# Substitutions in a minibinder against Digenea MIX23

Target, protein MIX23 from Digenea (possibly a single domain): MSSDALPCDDFLQSARLLNLWRKSDDHVRYELNSELPTASFVSKVDYASKCNTFVNKMLMSHEKRTKAIRDCIKLSTEKLVALQRSSELSNNECNMEVTRDIQKRQLLLRQFQTELLNEEVIQTSAFKVIYERCREHFRHPVFDKFRDYDL

Starting minibinder, 93 residues: SLYDKVQDLLERARRKLLEYAPDFPDEIEEFVSKAQDAINKYFDAGGTSSIAKKYIQQAANISFDYRDELKDVSDEVQEVFRLFMKQLISLLQ

This is the structural model for those sequences.
């Protein structure tokens, strides 16, 4: 697999790919449950080592997904600004096609912005599972992300 | 109920926005009204279908539009819109 990028012009396919990539969270959670079912068998060093492995696997997957979404937000923002500037300078010959392109780009931007928030919710949920199983024997800076700034 | 939790979330967002942006009460109430409309459509659609996802996206669009309109007021205002949508998505998932 040579690419970790989303097709930024096709939100439906992008969502499909993100859901496929999100299956890796299930795999990590499955391994966590199978390898740590009875912590009394495992030395504290082995427990901490396994937990570190699970955290790093999940961080790598999450970073790829977050970057892919942010790249699409950046691309859509740049294209939208360019279209809006071009439309303002042209003054009006333009019209149905340019307006349609602006609306399409606005929709894509909002869809990816919303998906970034959804991804943050998904990532928080995944780390809560690891945190609850690993907290007694292992500390990691990523667990500070659970600070809850509720409204 | 889930509807009650969402109503409480929207009310808390309204109060925080009025606290951080007291000079913009009309814009805040307009946001709340439009967000309320999208939320009501979500629950009227039964809350679990592809149609319901459309109304979550509408609430997000409304939130991003008002965040952008109020972008120069303060970082606190920006954070209220972000947290509102994040918590709404978490409740409705």
């Amino acid at each position: 697999m040579s690419s970790d990028a989303l097709p930024c012009d096709d939100f439906l396919q992008s969502a499909r790919l993100l859901n496929l990539w999100r299956k890796s969270d299930d795999h990590v959670r499955y391994e966590l449950n199978s390898e740590l079912p009875t912590a009394s068998f495992v030395s504290k060093v082995d427990y901490a080592s396994k937990c570190n492995t699970f955290v790093n696997k999940m961080l790598m997957s999450h970073e790829k997904r977050t970057k892919a979404i942010r790249d699409c937000i950046k691309l859509s923002t740049e294209k939208l600004v360019a279209l809006q500037r071009s439309s303002e300078l042209s003054n009006n010959e333009c019209n149905m096609e340019v307006t349609r392109d602006i609306q399409k780009r606005q929709l894509l931007l909002r869809q990816f912005q919303t998906e970034l928030l959804n991804e943050e919710v998904i990532q928080t949920s995944a780390f809560k599972v690891i945190y609850e199983r690993c907290r007694e024997h292992f500390r990691h800076p990523v667990f500070d992300k659970f600070r809850d700034y509720d409204l | 109920s889930l509807y009650d939790k969402v109503q409480d979330l929207l009310e808390r967002a309204r109060r925080k926005l009025l606290e951080y942006a007291p000079d913009f009460p009309d814009e805040i109430e307009e946001f709340v009204s439009k967000a309320q409309d999208a939320i009501n459509k979500y629950f009227d659609a039964g809350g679990t279908s592809s149609i319901a996802k459309k109304y979550i996206q509408q609430a997000a669009n409304i939130s991003f539009d008002y965040r952008d309109e109020l972008k120069d007021v303060s970082d606190e205002v920006q954070e209220v819109f972000r947290l509102f949508m994040k918590q709404l998505i978490s409740l409705l998932q």

The target site combines a helical stretch, from R110 to V121, with a C-terminal loop carrying R147, Y149, D150 and L151. Binder helix 3 lies against the first part of the stretch, helix 4 spans the rest and the loop, and helix 1 meets target L151.

All structures and binding effects here are computed predictions, not experimental findings. Each candidate is made from the current lead, initially the starting design, and compared with it.

## 1. R82K and F84N

R82K with F84N leaves the design a far weaker predicted binder. In helix 4, R82 forms a salt bridge with target E120, while F84 grazes target L151. Lysine keeps the charge with less reach, and asparagine may disturb the binder's own packing, but the candidate has no reliable placement to confirm either idea.

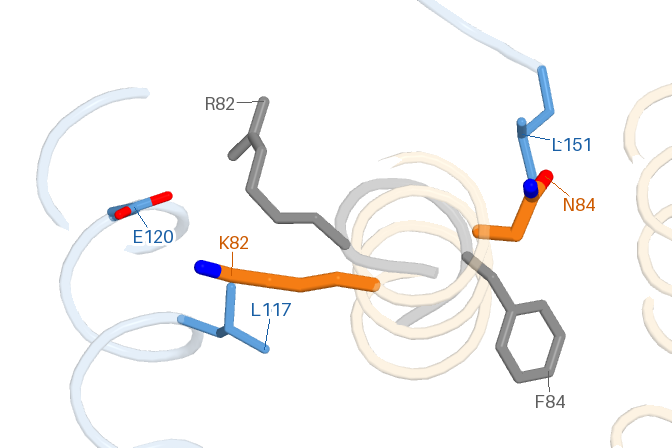
R82K and F84N overlaid on the lead's pose, with old side chains gray, new ones orange and target L117, E120 and L151 blue. In every panel, a dashed line is a polar contact in that particular model; the text goes by what most predictions agree on, which may be fewer bonds.

## 2. R12I and Q93N

For R12I with Q93N, the predicted call is sharply reduced binding. Binder R12 hydrogen-bonds to the backbone of target L151, and the terminal Q93 to target N118. Isoleucine's side chain cannot make such a bond and asparagine may fall short, though the new contacts are unknown.

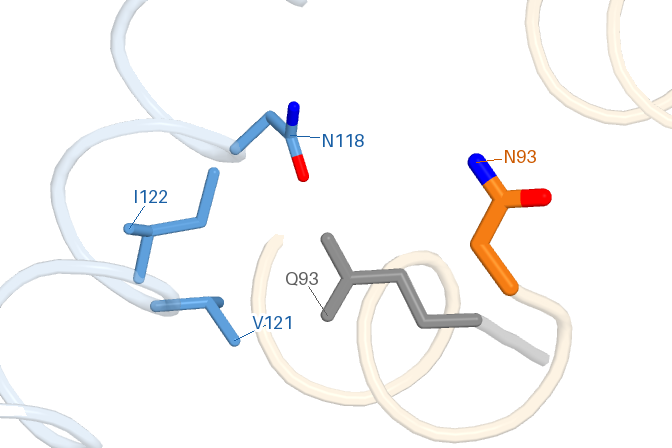
Q93N overlaid near target N118, V121 and I122.

## 3. D65Y and Q87I

Against the current lead, the D65Y and Q87I candidate ranks far lower for predicted binding. Binder D65 pairs with target R110, and binder Q87 rests against target D150. No dependable complex emerges, perhaps because both charged target residues get less polar neighbours.

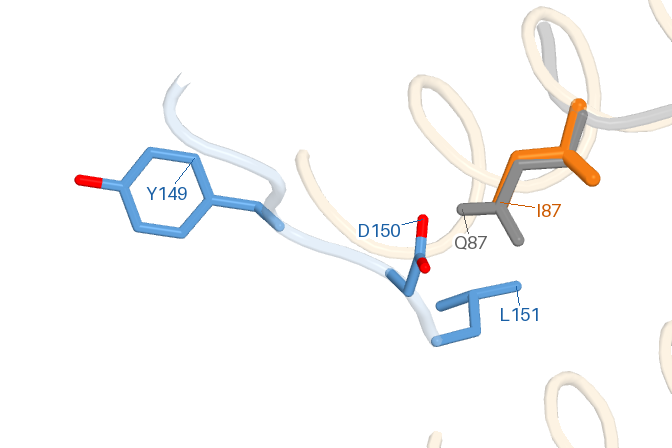
Q87I overlaid near target Y149, D150 and L151.

## 4. F64L and L83F

F64L with L83F makes for much weaker modelled binding. In helix 3, F64 lies across target R110, Q113, T114 and L117; in helix 4, L83 meets target Y149 and L151. Both positions stay hydrophobic, which suggests shape matters, although the candidate's pose is uncertain.

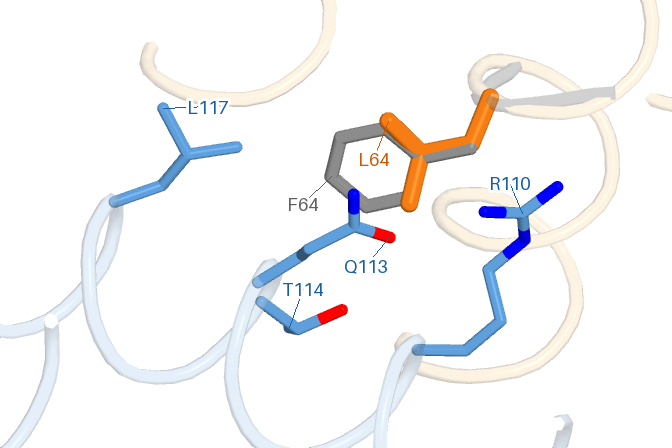
F64L overlaid near target R110, Q113, T114 and L117.

## 5. F64Y and Q87R

With F64Y and Q87R, the prediction is a large drop in binding. Tyrosine adds a hydroxyl to the ring covering the target helix, where it may not fit. Arginine could in principle pair with target D150, which binder Q87 touches, but no trustworthy pose supports that.

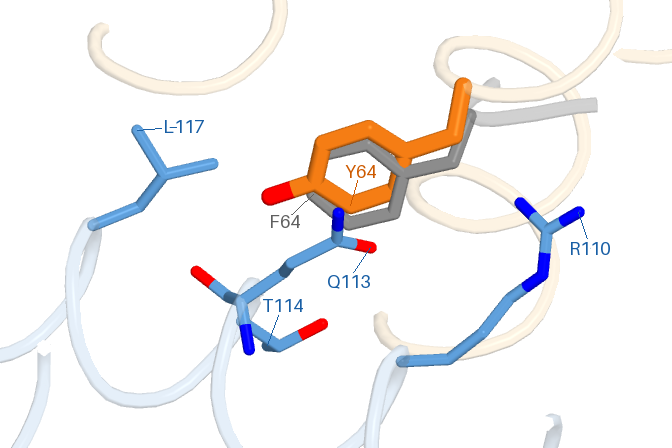
F64Y beside target R110, Q113, T114 and L117.

## 6. D68Y and R82Q

Compared with the current lead, D68Y with R82Q ranks much lower for computed binding. Binder D68 and R82 form salt bridges with target R110 and E120, respectively. Both replacements are neutral, so lost charge pairing may explain why the candidate finds no convincing placement.

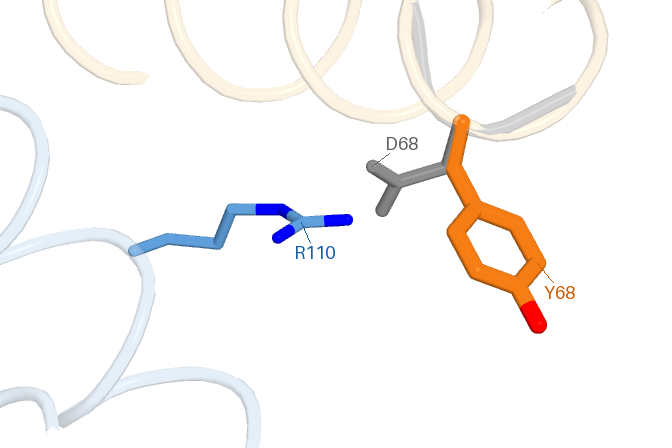
D68Y overlaid near target R110.

## 7. F64N and V80F

F64N with V80F yields a far weaker predicted binder. Small, polar asparagine replaces the ring spread over the target helix, while bulky phenylalanine replaces a helix 4 valine against target L151. A gap and crowding are both plausible, but the bound arrangement is unresolved.

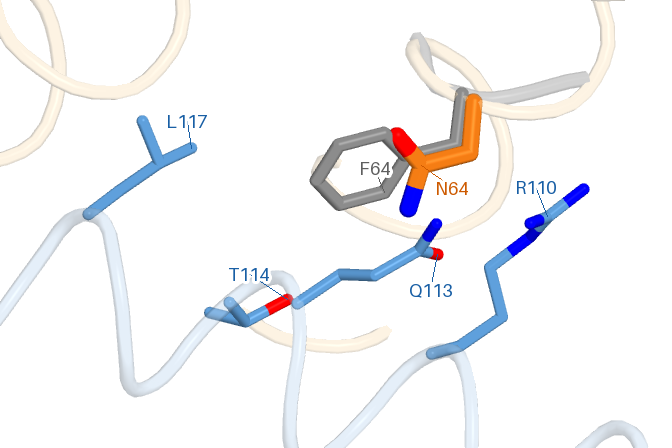
F64N overlaid near target R110, Q113, T114 and L117.

## 8. I89H and S90A

For I89H with S90A, the predicted call is reduced binding. Near the end of helix 4, I89 touches target L117 and N118; histidine gains a hydrogen bond to N118 but loses L117. Alanine, like serine, sits against target V121.

Elsewhere, binder Q57 loses contact with target Q111 and binder N61 with target R110, although binder R67 also stops sitting near that arginine's like charge. The new bond apparently does not repay the lost packing.

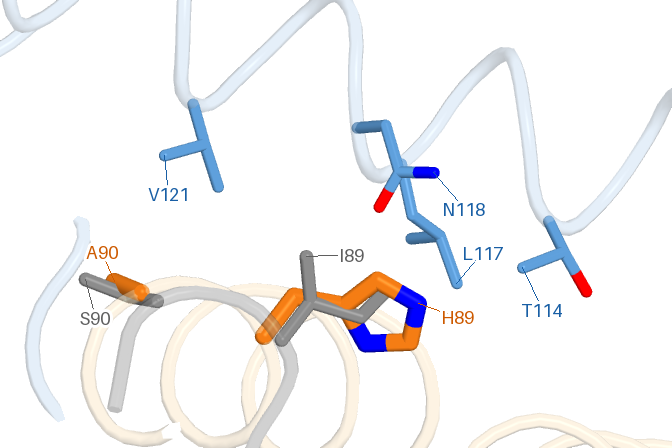
I89H and S90A beside target T114, L117, N118 and V121.

## 9. R12H and N61L

Benchmarked against the current lead, R12H with N61L ranks far lower for predicted binding. Histidine may be too short to keep binder R12's bond to the target L151 backbone. Leucine removes a polar helix 3 side chain lying against target R110. Without a reliable pose, both explanations remain tentative.

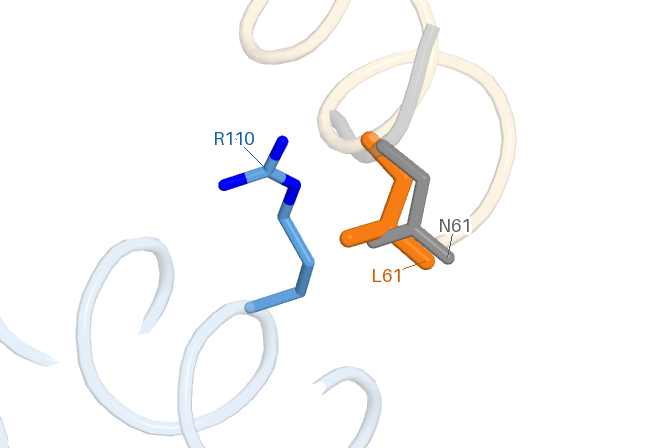
N61L overlaid near target R110.

## 10. L9Y and I89N

L9Y with I89N leaves modelled binding much weaker. In helix 1, L9 nestles against target L151, while binder I89 contacts target L117 and N118. The new geometry is uncertain, but tyrosine may be too large and asparagine too polar beside these target leucines.

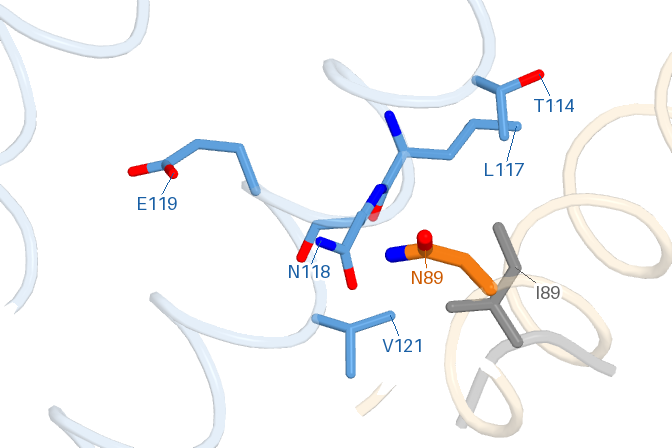
I89N overlaid near target T114, L117, N118 and V121.

## 11. Q57N and A60D

Q57N with A60D is predicted to reduce binding greatly. In helix 3, Q57 hydrogen-bonds to target T114 and the R110 backbone, and A60 fits against the same threonine. Shortening the amide could break those bonds, and aspartate could force a charge into a tight space. No credible placement separates these possibilities.

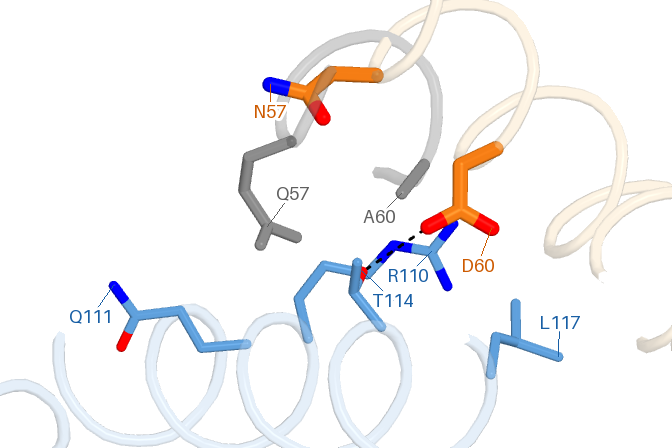
Q57N and A60D beside target R110, Q111, T114 and L117.

## 12. F84N and S90N

Set against the current lead, F84N with S90N ranks far lower for expected binding and has no clear pose. Asparagine may crowd target V121, which binder S90 touches. Binder F84 only brushes target L151, so its contacts explain little; like candidate 1, this could reflect a role within the binder's fold.

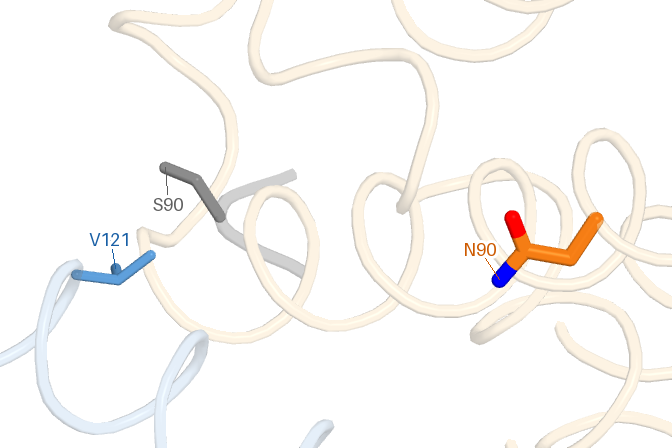
S90N overlaid near target V121.

## 13. Q57F and Q87W

Q57F with Q87W gives a much weaker predicted binder. Phenylalanine cannot reproduce binder Q57's hydrogen bonds to target R110 and T114, and tryptophan brings a large ring system beside target D150. Either might prevent a fit, and none is reliably modelled.

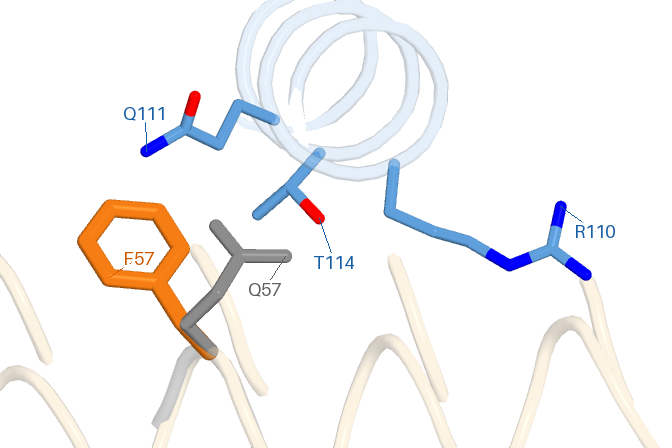
Q57F overlaid near target R110, Q111 and T114.

## 14. K16N and Q93H

For K16N with Q93H, the computed result is a steep loss of binding, with no dependable placement. In helix 1, K16 hardly reaches target L151, and histidine may not preserve binder Q93's hydrogen bond to target N118. These modest contacts do not explain so large a drop.

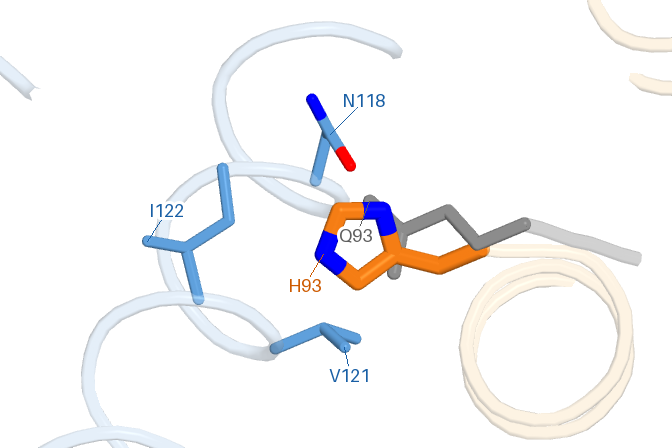
Q93H beside target N118, V121 and I122.

## 15. A13R and F64Y

Relative to the current lead, A13R with F64Y ranks much lower for predicted binding, and its pose is doubtful. A long, charged side chain replaces a helix 1 alanine that skims target L151. Tyrosine's hydroxyl may again suit the target helix poorly, but neither candidate carrying it tests it alone.

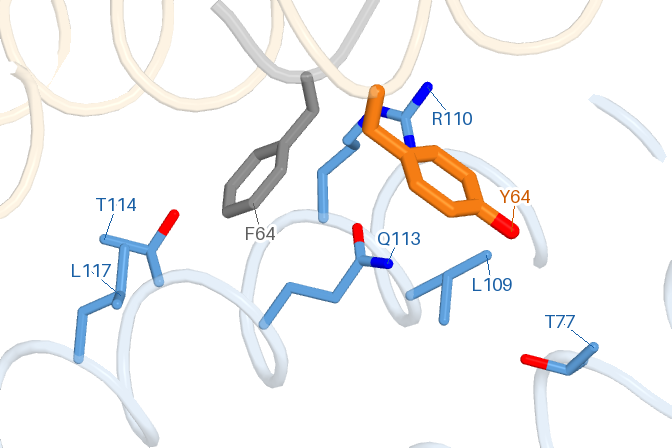
F64Y overlaid near target R110, Q113, T114 and L117.

## 16. K86I and S90A

K86I with S90A leaves the design a stronger predicted binder. In helix 4, K86 forms a salt bridge with target E120 and touches target V121; isoleucine instead packs against target L117 and Y149. Binder A90 keeps serine's contact with target V121.

Hydrophobic packing across the target's helix and loop plausibly outweighs the bridge, especially as binder R82 still pairs with target E120. S90A also appears in candidate 8, which fares worse, but is never tested alone. Both substitutions carry forward into the current lead.

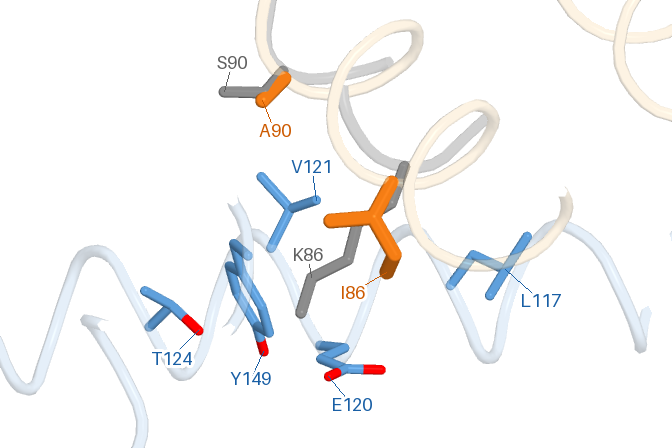
K86I and S90A beside target L117, E120, V121 and Y149.

## 17. E19K and I86L

For E19K with I86L, the predicted call is enhanced binding. Leucine keeps isoleucine's contact with target L117 and trades target Y149 for E120, while binder K16 now settles against target L151. Position 19 in helix 1 has no persistent target contact before or after.

Leucine's branching may fit better, or the charge reversal may act indirectly; the credit cannot be divided. This candidate becomes the current lead.

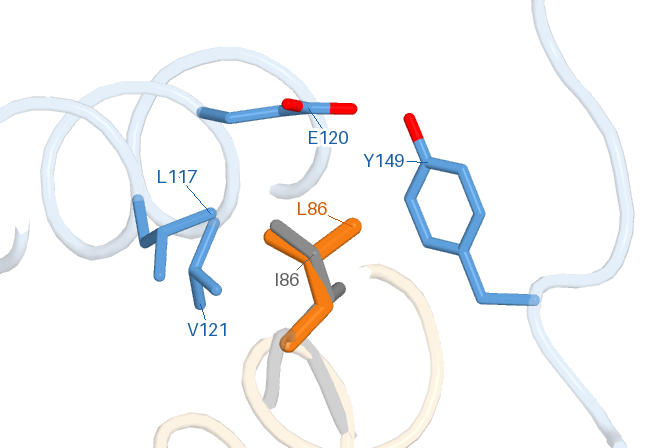
I86L beside target L117, E120, V121 and Y149.

## 18. N61T and F64M

Against the current lead, N61T with F64M ranks far lower for predicted binding. Threonine only grazes target R110, where asparagine packs against it. Methionine retains target L117 but loses the ring's contacts with target R110, Q113 and T114. Reduced coverage of the target helix is the likely cause, and neither substitution is kept.

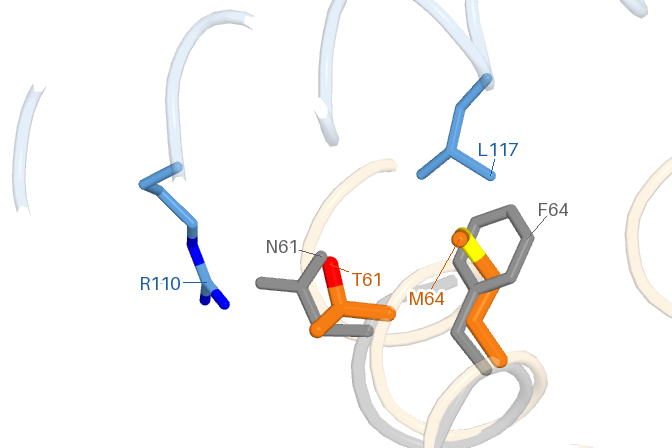
F64M and N61T near target R110 and L117, with the old binder overlaid on the new pose.

## The resulting design

Candidate 17 is the best overall, with far better predicted binding than the start and a confidently modelled interface. Its net substitutions are E19K, K86L and S90A.

Final sequence: SLYDKVQDLLERARRKLLKYAPDFPDEIEEFVSKAQDAINKYFDAGGTSSIAKKYIQQAANISFDYRDELKDVSDEVQEVFRLFMLQLIALLQ

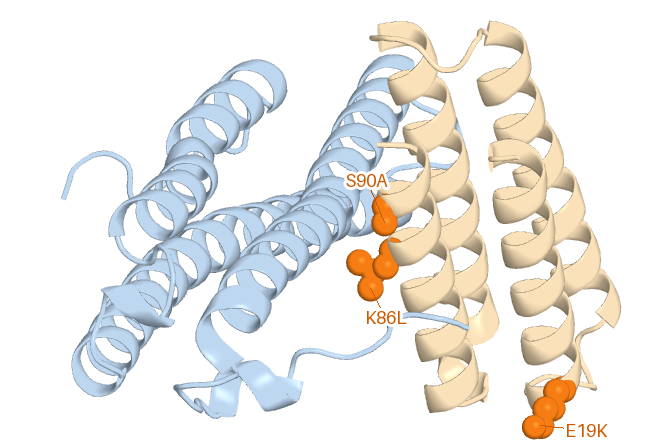
The final complex, with the target pale blue, the binder pale orange and side chains that differ from the start as orange spheres.

## What this target wants from a binder

Because substitutions come in pairs, preferences at single positions are inferences. On binder helix 3, the predictions favor phenylalanine at 64 across the target helix, a hydrogen-bonding glutamine at 57 and a small alanine at 60 beside target T114. Binder N61 and the acidic D65 and D68 surround target R110.

On helix 4, they favor aliphatic side chains at 86 and 89 against target L117, a small residue at 90 against target V121, and arginine at 82 for target E120. The target loop is held by hydrophobic binder L9, V80 and L83, with backbone hydrogen bonds from binder R12 and Q87. In the final model, binder K16 adds packing there and binder E79 pairs with target R147.

The predictions argue against replacing binder F64, neutralizing the acidic partners of target R110, adding bulk around target L151, or making binder positions 84 and 89 polar. They favor keeping that framework and extending hydrophobic contact around target L117.